User: The target is the Pvc16 N-terminal domain-containing protein.

Target sequence: MAGHRALAAAGRSIVELLNRRFAELLPDPLPRPTAVLAGSADFDKVNSSPVSVIRYPAVSVYCYRVCVDAPTRPGWSSVSSVDGVSRTPLRMHLLLAAWDNFVESELEWLGLTVQVLERDGVLTGPLLDPSGGWQPGEAVQVVLDELPLDSMSEAFEALTTKYRLSLPYVARVIRIDGGPRPVGESVAQVEVDR

Starting binder: SSISKELLEKLIEALEEALEEVERSDDPDAVLSELYKEVSEYFEELRESEDPDMKIAMLFGTALAIILGAKGADPARALRIAIRWAKSV

Predicted structure:
Amino acid sequence: MAGHRALAAAGRSIVELLNRRFAELLPDPLPRPTAVLAGSADFDKVNSSPVSVIRYPAVSVYCYRVCVDAPTRPGWSSVSSVDGVSRTPLRMHLLLAAWDNFVESELEWLGLTVQVLERDGVLTGPLLDPSGGWQPGEAVQVVLDELPLDSMSEAFEALTTKYRLSLPYVARVIRIDGGPRPVGESVAQVEVDR
Amino acid sequence: SSISKELLEKLIEALEEALEEVERSDDPDAVLSELYKEVSEYFEELRESEDPDMKIAMLFGTALAIILGAKGADPARALRIAIRWAKSV
Repeated sequence: MAGHRALAAAGRSIVELLNRRFAELLPDPLPRPTAVLAGSADFDKVNSSPVSVIRYPAVSVYCYRVCVDAPTRPGWSSVSSVDGVSRTPLRMHLLLAAWDNFVESELEWLGLTVQVLERDGVLTGPLLDPSGGWQPGEAVQVVLDELPLDSMSEAFEALTTKYRLSLPYVARVIRIDGGPRPVGESVAQVEVDR
Repeated sequence: SSISKELLEKLIEALEEALEEVERSDDPDAVLSELYKEVSEYFEELRESEDPDMKIAMLFGTALAIILGAKGADPARALRIAIRWAKSV
């Protein structure tokens, strides 16, 4: 199980991936967006000062909900009473929005984001921010959210601005190669109970 | 608005027809290019309407971004996700 800083580390890792791929696909001097990790307060002051977190052109990564996966989900470990460690997979619900002067540019940045994540949305090893305390074989998978729009409605309740063109994603911790089971790792606590 | 709901129905139909076509096409990117043009026309009509439904407008933007990003990837999976979202409204 990833450590207590895993959620923030996952968010930073996703932003790092996006910015690396944007620079590869749109090298200088081509214009490209900057991906940033955003909180709800950042949406009140977009592109409004030199210290705004979100400055045009940008892709904001906003986590609006953290969930514990359903018990029937394939691939997550049942607690082994021998080692005493409870392993609960975590999901982060993300709203990825693009910010620019024109809607056509915002669509372009969102399309680029889909392209990157559909090709490279499994973050392993060196792509993971090490502050997350990742166990061997752990990865962060970032996929389009396949659930109904109620997740997006929840995100909009948290925003103080008008609706924004955005993509709903889920980031979740997975095991790729079935590496050794960690010993003594505490279960991450989440705000949302299932 | 009733025009927003009519355009949503057209979006769903266009996505479903494109899904069938990409699954059997030798050139799925061409199918996506034609879909993008069609959905863009519906989106423009929605934006020009007097009182567009903002959730529906957001779904159009999301669908257009998915269509654009799916080229050279897995268009059938992307279209199935977009259809599910559009039908959930």

Reply: All structures and outcomes described here are computed predictions, unverified by measurement.

User: Is arginine in place of the binder's Ile66 deleterious to binding?

Reply: Yes, it is predicted to be deleterious. Ile66, on helix 3, lightly brushes the target's Val114, Leu144 and Leu167. With arginine, no reliable binding arrangement emerges, perhaps because a charge suits these nonpolar neighbours poorly. The starting binder remains the parent sequence, the best so far.

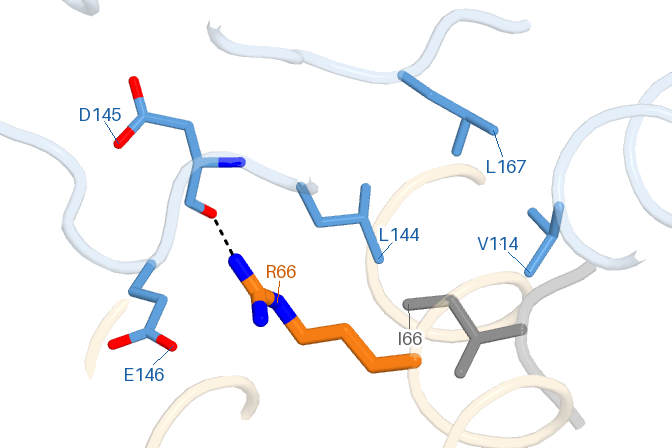
Arginine (orange) in place of Ile66 (gray), with the target's Val114, Leu144 and Leu167 in blue. Throughout, dashed lines are the polar contacts of just the one model drawn; only those that persist from model to model count as bonds in the text.

User: Do tryptophan in place of Leu59 and arginine in place of Ile81 together impair binding?

Reply: Yes, predicted binding is impaired. Leu59, on helix 3, has no steady target contact, while Ile81, on helix 4, rests against the target's Leu144 and Glu146. This design cannot be placed confidently, and neither replacement can be blamed alone.

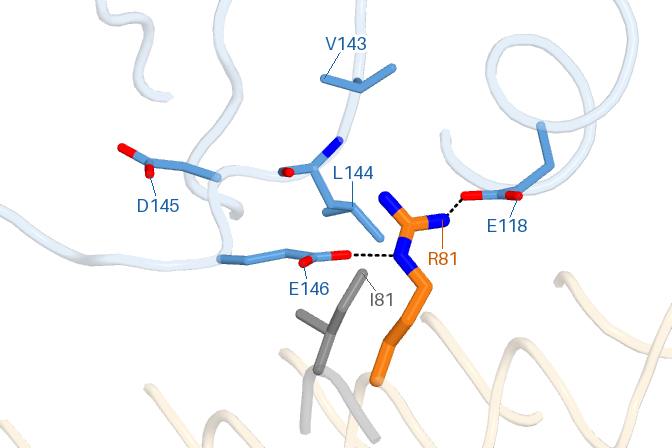
Arginine in place of Ile81, near the target's Leu144 and Glu146.

User: With isoleucine in place of Leu64 and phenylalanine in place of Arg77, does binding go down?

Reply: Yes, it is expected to go down. Leu64, on helix 3, meets the target's Leu107, and Arg77, on helix 4, forms a salt bridge with its Glu118. Phenylalanine cannot form that bridge, but the new complex is uncertain and either replacement could be responsible.

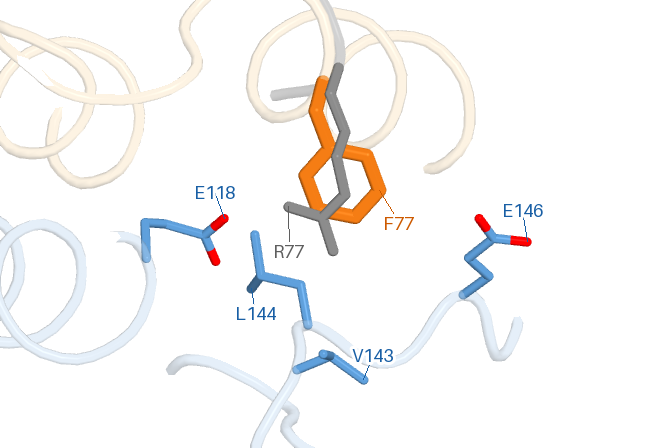
Phenylalanine in place of Arg77, near the target's Glu118.

User: Consider methionine in place of Ser40. Does it raise, lower or preserve binding?

Reply: It raises predicted binding. Ser40, on helix 2, makes no lasting target contact, whereas the longer, nonpolar methionine reaches the target's Leu107, probably extending the hydrophobic interface. Elsewhere, binder Lys55 gains contact with target Leu149, and binder Arg84 loses its hydrogen bond to the backbone of target Glu146. Met40 joins the parent sequence.

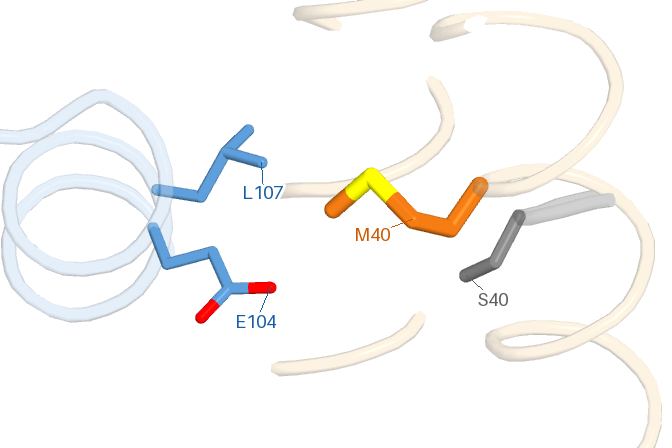
Methionine in place of Ser40, near the target's Glu104 and Leu107.

User: Does serine in place of Ala65 make a better or a worse binder?

Reply: A worse binder, as modelled. Both residues sit on helix 3 against the target's Leu110, so the contacts alone do not explain it. Burying a hydroxyl in nonpolar surroundings may be the cost. Ala65 stays.

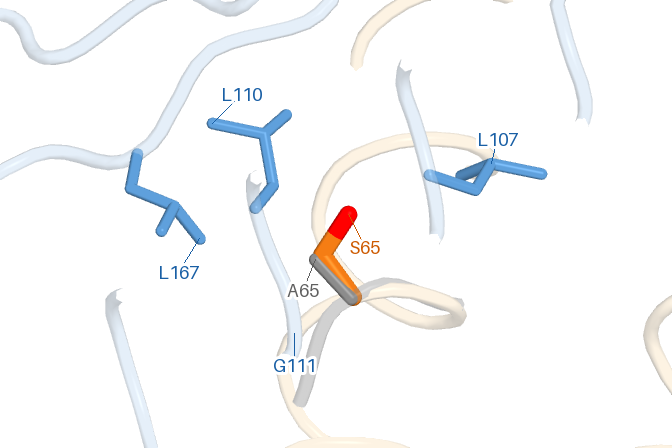
Serine in place of Ala65, near the target's Leu110 and Leu167.

User: Would asparagine in place of Gly69 leave the design binding any differently from the parent sequence?

Reply: Yes, it is predicted to bind far more weakly. Gly69, on helix 3, just grazes the target's Gly111, Val114 and Gln115. The asparagine design finds no dependable position, which suggests too little room for a side chain against that target helix.

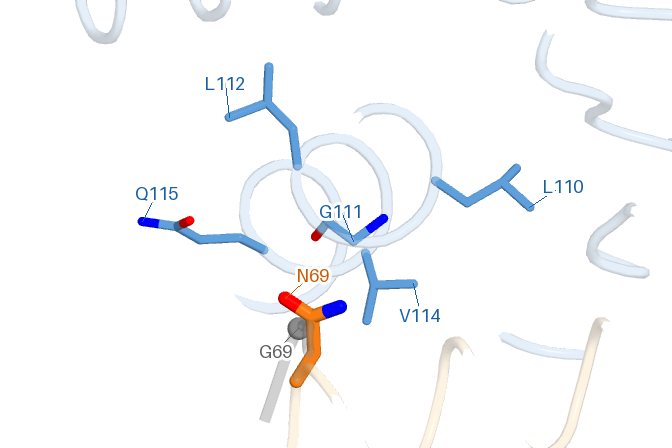
Asparagine in place of Gly69, near the target's Gly111, Val114 and Gln115.

User: Is methionine in place of Thr62 deleterious to binding?

Reply: No, it is predicted to be highly advantageous. Thr62, on helix 3, hydrogen-bonds to the backbone of target Ser166. Methionine instead nestles against the target's Leu149, Leu167 and Pro168, and its flexible chain plausibly fills this hydrophobic pocket well enough to outweigh the lost bond. Binder Ala65 and Trp85 also gain contact with Leu167, although Lys55 leaves Leu149. Met62 is carried forward.

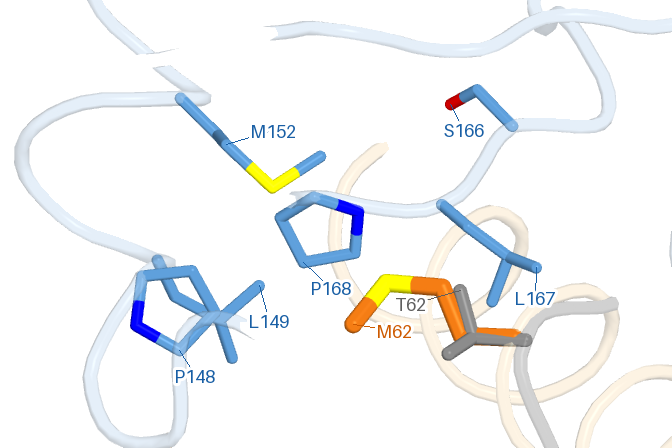
Methionine in place of Thr62, near the target's Leu149, Ser166, Leu167 and Pro168.

User: Does phenylalanine in place of Leu68 impair binding?

Reply: Yes, modelled binding is impaired. Leu68, on helix 3, lies against the target's Leu107, while the ring meets its Gly111 instead. Losing the fit between leucines may matter more than a new hydrogen bond from binder Ser88 to the backbone of target Leu149. Leu68 stays.

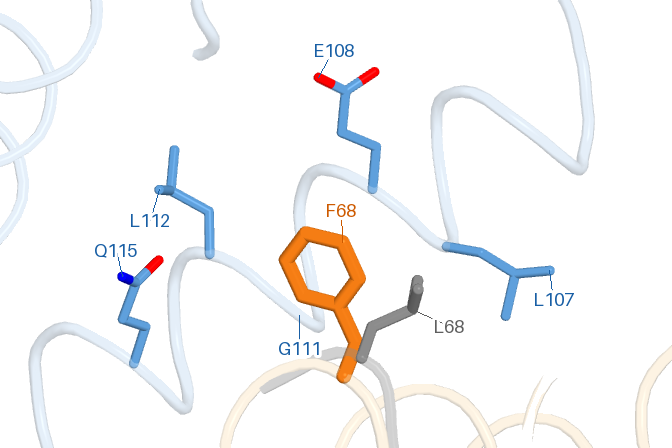
Phenylalanine in place of Leu68, near the target's Leu107 and Gly111.

User: With leucines in place of both Ala57 and Ala73, does binding go down?

Reply: No, predicted binding goes up instead. On helix 3, Leu57 keeps alanine's contact with the target's Tyr163 while offering more nonpolar surface. In the loop after that helix, Leu73 reaches the target's Gln115 and Arg119, where alanine has no steady contact. Binder Met58 also picks up target Ser153. Either replacement could supply the gain, and both enter the parent sequence.

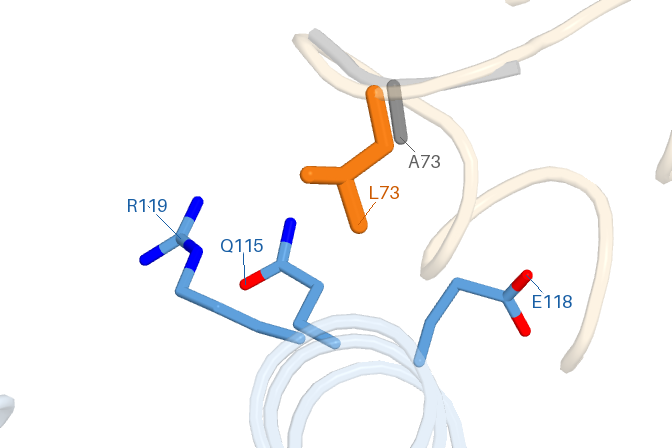
Leucine in place of Ala73, near the target's Gln115 and Arg119.

User: Consider tryptophan in place of Met58. Does it raise, lower or preserve binding?

Reply: It lowers predicted binding sharply. Met58, on helix 3, fits among the target's Leu149, Met152, Ser153, Phe156 and Tyr163. With tryptophan the binder sits differently, and the ring meets target Leu165 instead, probably because it is too bulky and rigid for methionine's space.

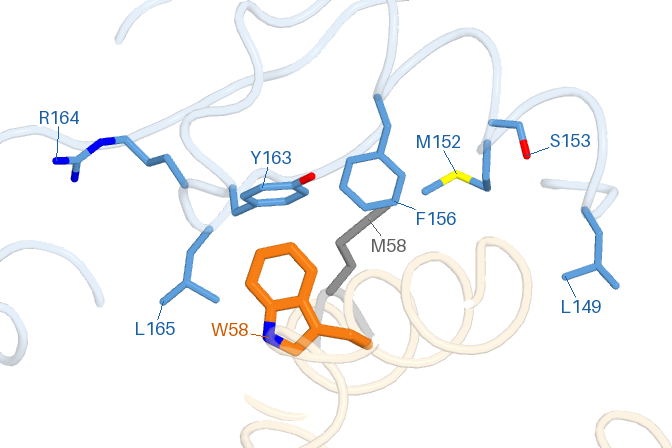
Tryptophan in place of Met58, with the target's Met152, Phe156, Tyr163 and Leu165.

User: Does isoleucine in place of Gly69 make a better or a worse binder?

Reply: A much worse binder, by prediction. Isoleucine presses on the target's Gly111 and Val114, which glycine only skims. Meanwhile, binder Met40 loses target Leu107, and binder Lys55 loses a salt bridge to target Asp150. As with asparagine, a side chain here seems to wedge the helices apart.

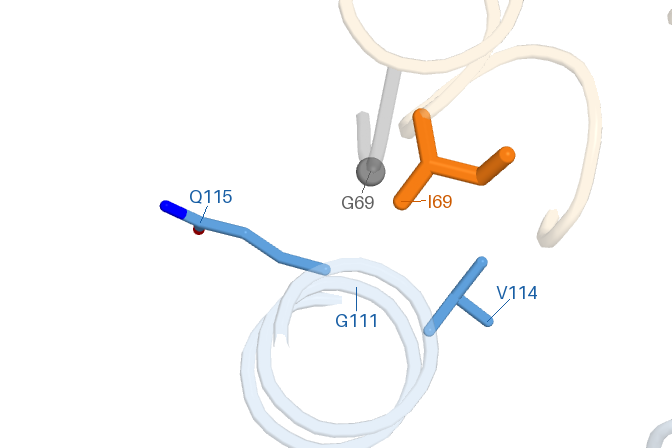
Isoleucine in place of Gly69, near the target's Gly111 and Val114.

User: Would tyrosine in place of Met62 leave the design binding any differently from the parent sequence?

Reply: Yes, it is expected to bind far more weakly. Tyrosine keeps methionine's target partners, Leu149, Met152, Leu167 and Pro168, and adds Ser166. Binder Phe43 and Arg47 gain target Val103, while binder Lys71 loses a backbone hydrogen bond to target Gln115. These contacts hardly explain so large a drop, though a rigid ring with a hydroxyl may strain the pocket.

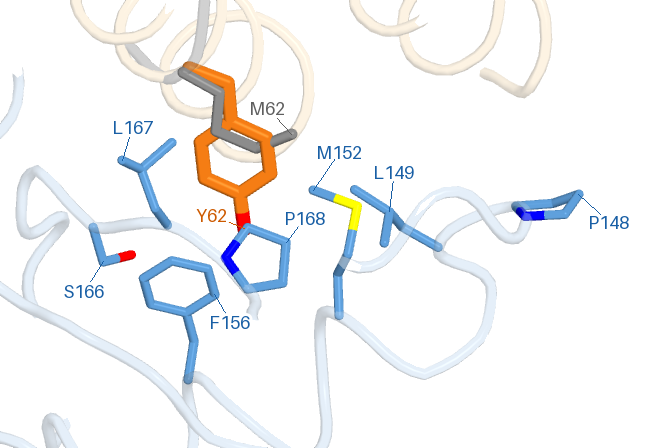
Tyrosine in place of Met62, near the target's Leu149, Met152, Leu167 and Pro168.

User: Is asparagine in place of Leu73 deleterious to binding?

Reply: No, it is predicted to be about neutral. Leucine leans on the target's Gln115 and Arg119, whereas asparagine only brushes Gln115, and binder Lys71 loses its backbone hydrogen bond there. These contacts therefore seem dispensable, hinting that Leu57 matters more in the earlier pair. The parent sequence keeps Leu73.

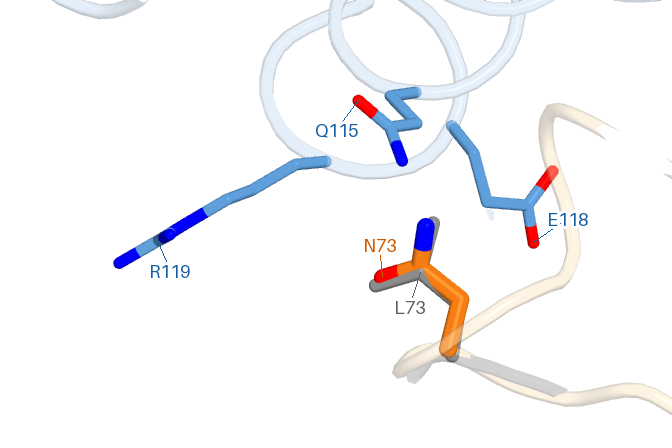
Asparagine in place of Leu73, near the target's Gln115 and Arg119.

User: Does glutamate in place of Ala65 impair binding?

Reply: Yes, computed binding is severely impaired. Glutamate retains alanine's contacts with the target's Leu110 and Leu167, adding its Leu107 and a hydrogen bond to its Gly111 backbone. However, binder Met40, Met58 and Met62 lose target Leu107, Ser153 and Met152, respectively. Burying a larger, charged group probably disrupts the surrounding fit.

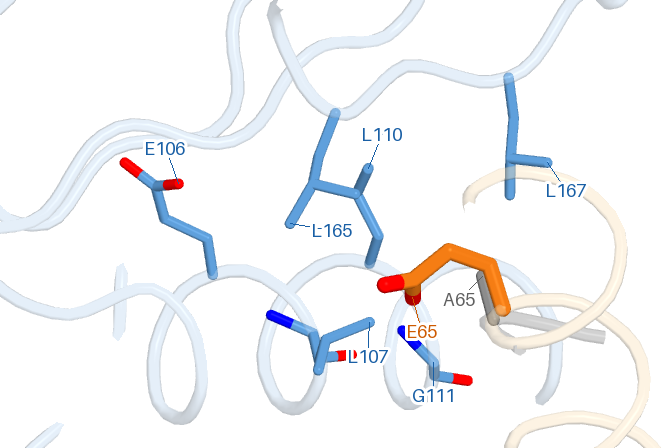
Glutamate in place of Ala65, near the target's Leu107, Leu110, Gly111 and Leu167.

User: With lysine in place of Ile66 and phenylalanine in place of Trp85, does binding go down?

Reply: Yes, predicted binding goes down steeply. Ile66 touches the target's Leu144. Trp85, on helix 4, covers the target's Leu144, Glu146, Pro148 and Pro168 and hydrogen-bonds to its Asp145 backbone. No trustworthy complex emerges for this design. Lysine brings charge to a nonpolar site, and phenylalanine lacks tryptophan's hydrogen-bond donor, so both may contribute.

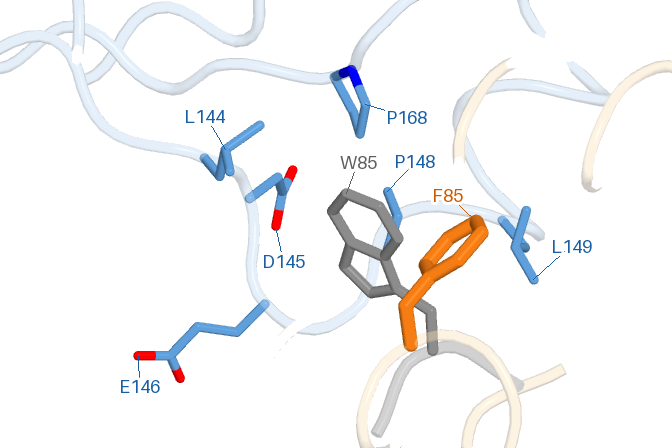
Phenylalanine in place of Trp85, overlaid on the parent's pose, near the target's Leu144, Asp145 and Pro168.

User: Which design is best overall?

Reply: The one carrying Met40, Leu57, Met62 and Leu73, which has a confidently modelled interface and is predicted to bind far better than the start.

Its sequence: SSISKELLEKLIEALEEALEEVERSDDPDAVLSELYKEVMEYFEELRESEDPDMKILMLFGMALAIILGAKGLDPARALRIAIRWAKSV

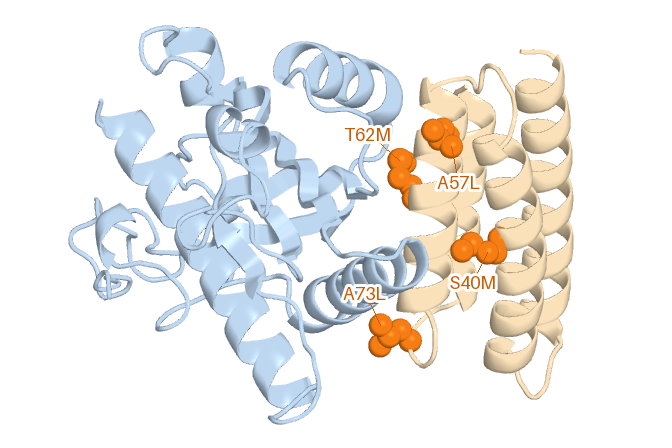
The final complex, with the target pale blue, the binder pale orange and side chains that differ from the start as orange spheres.

User: What does this target want from a binder?

Reply: The predictions favor a hydrophobic face centred on binder helix 3. Flexible methionines at 58 and 62 suit the pocket around the target's Leu149 and Met152. Binder Met40, Leu64 and Leu68 gather around target Leu107, and binder Leu57 meets target Tyr163. Where the helices approach closely, small residues are preferred: alanine at binder position 65 and glycine at 69.

The favored design also keeps Ile66 and Trp85 against target Leu144, and salt bridges from Arg77 and Arg84 to the target's Glu118 and Glu146, although the separate worth of the tryptophan and the arginines is unresolved. Binder position 73 tolerates leucine or asparagine.

The predictions argue against aromatic rings at 58, 62 and 68, polar or charged groups at 65, positive charge at 66, and added bulk at 69.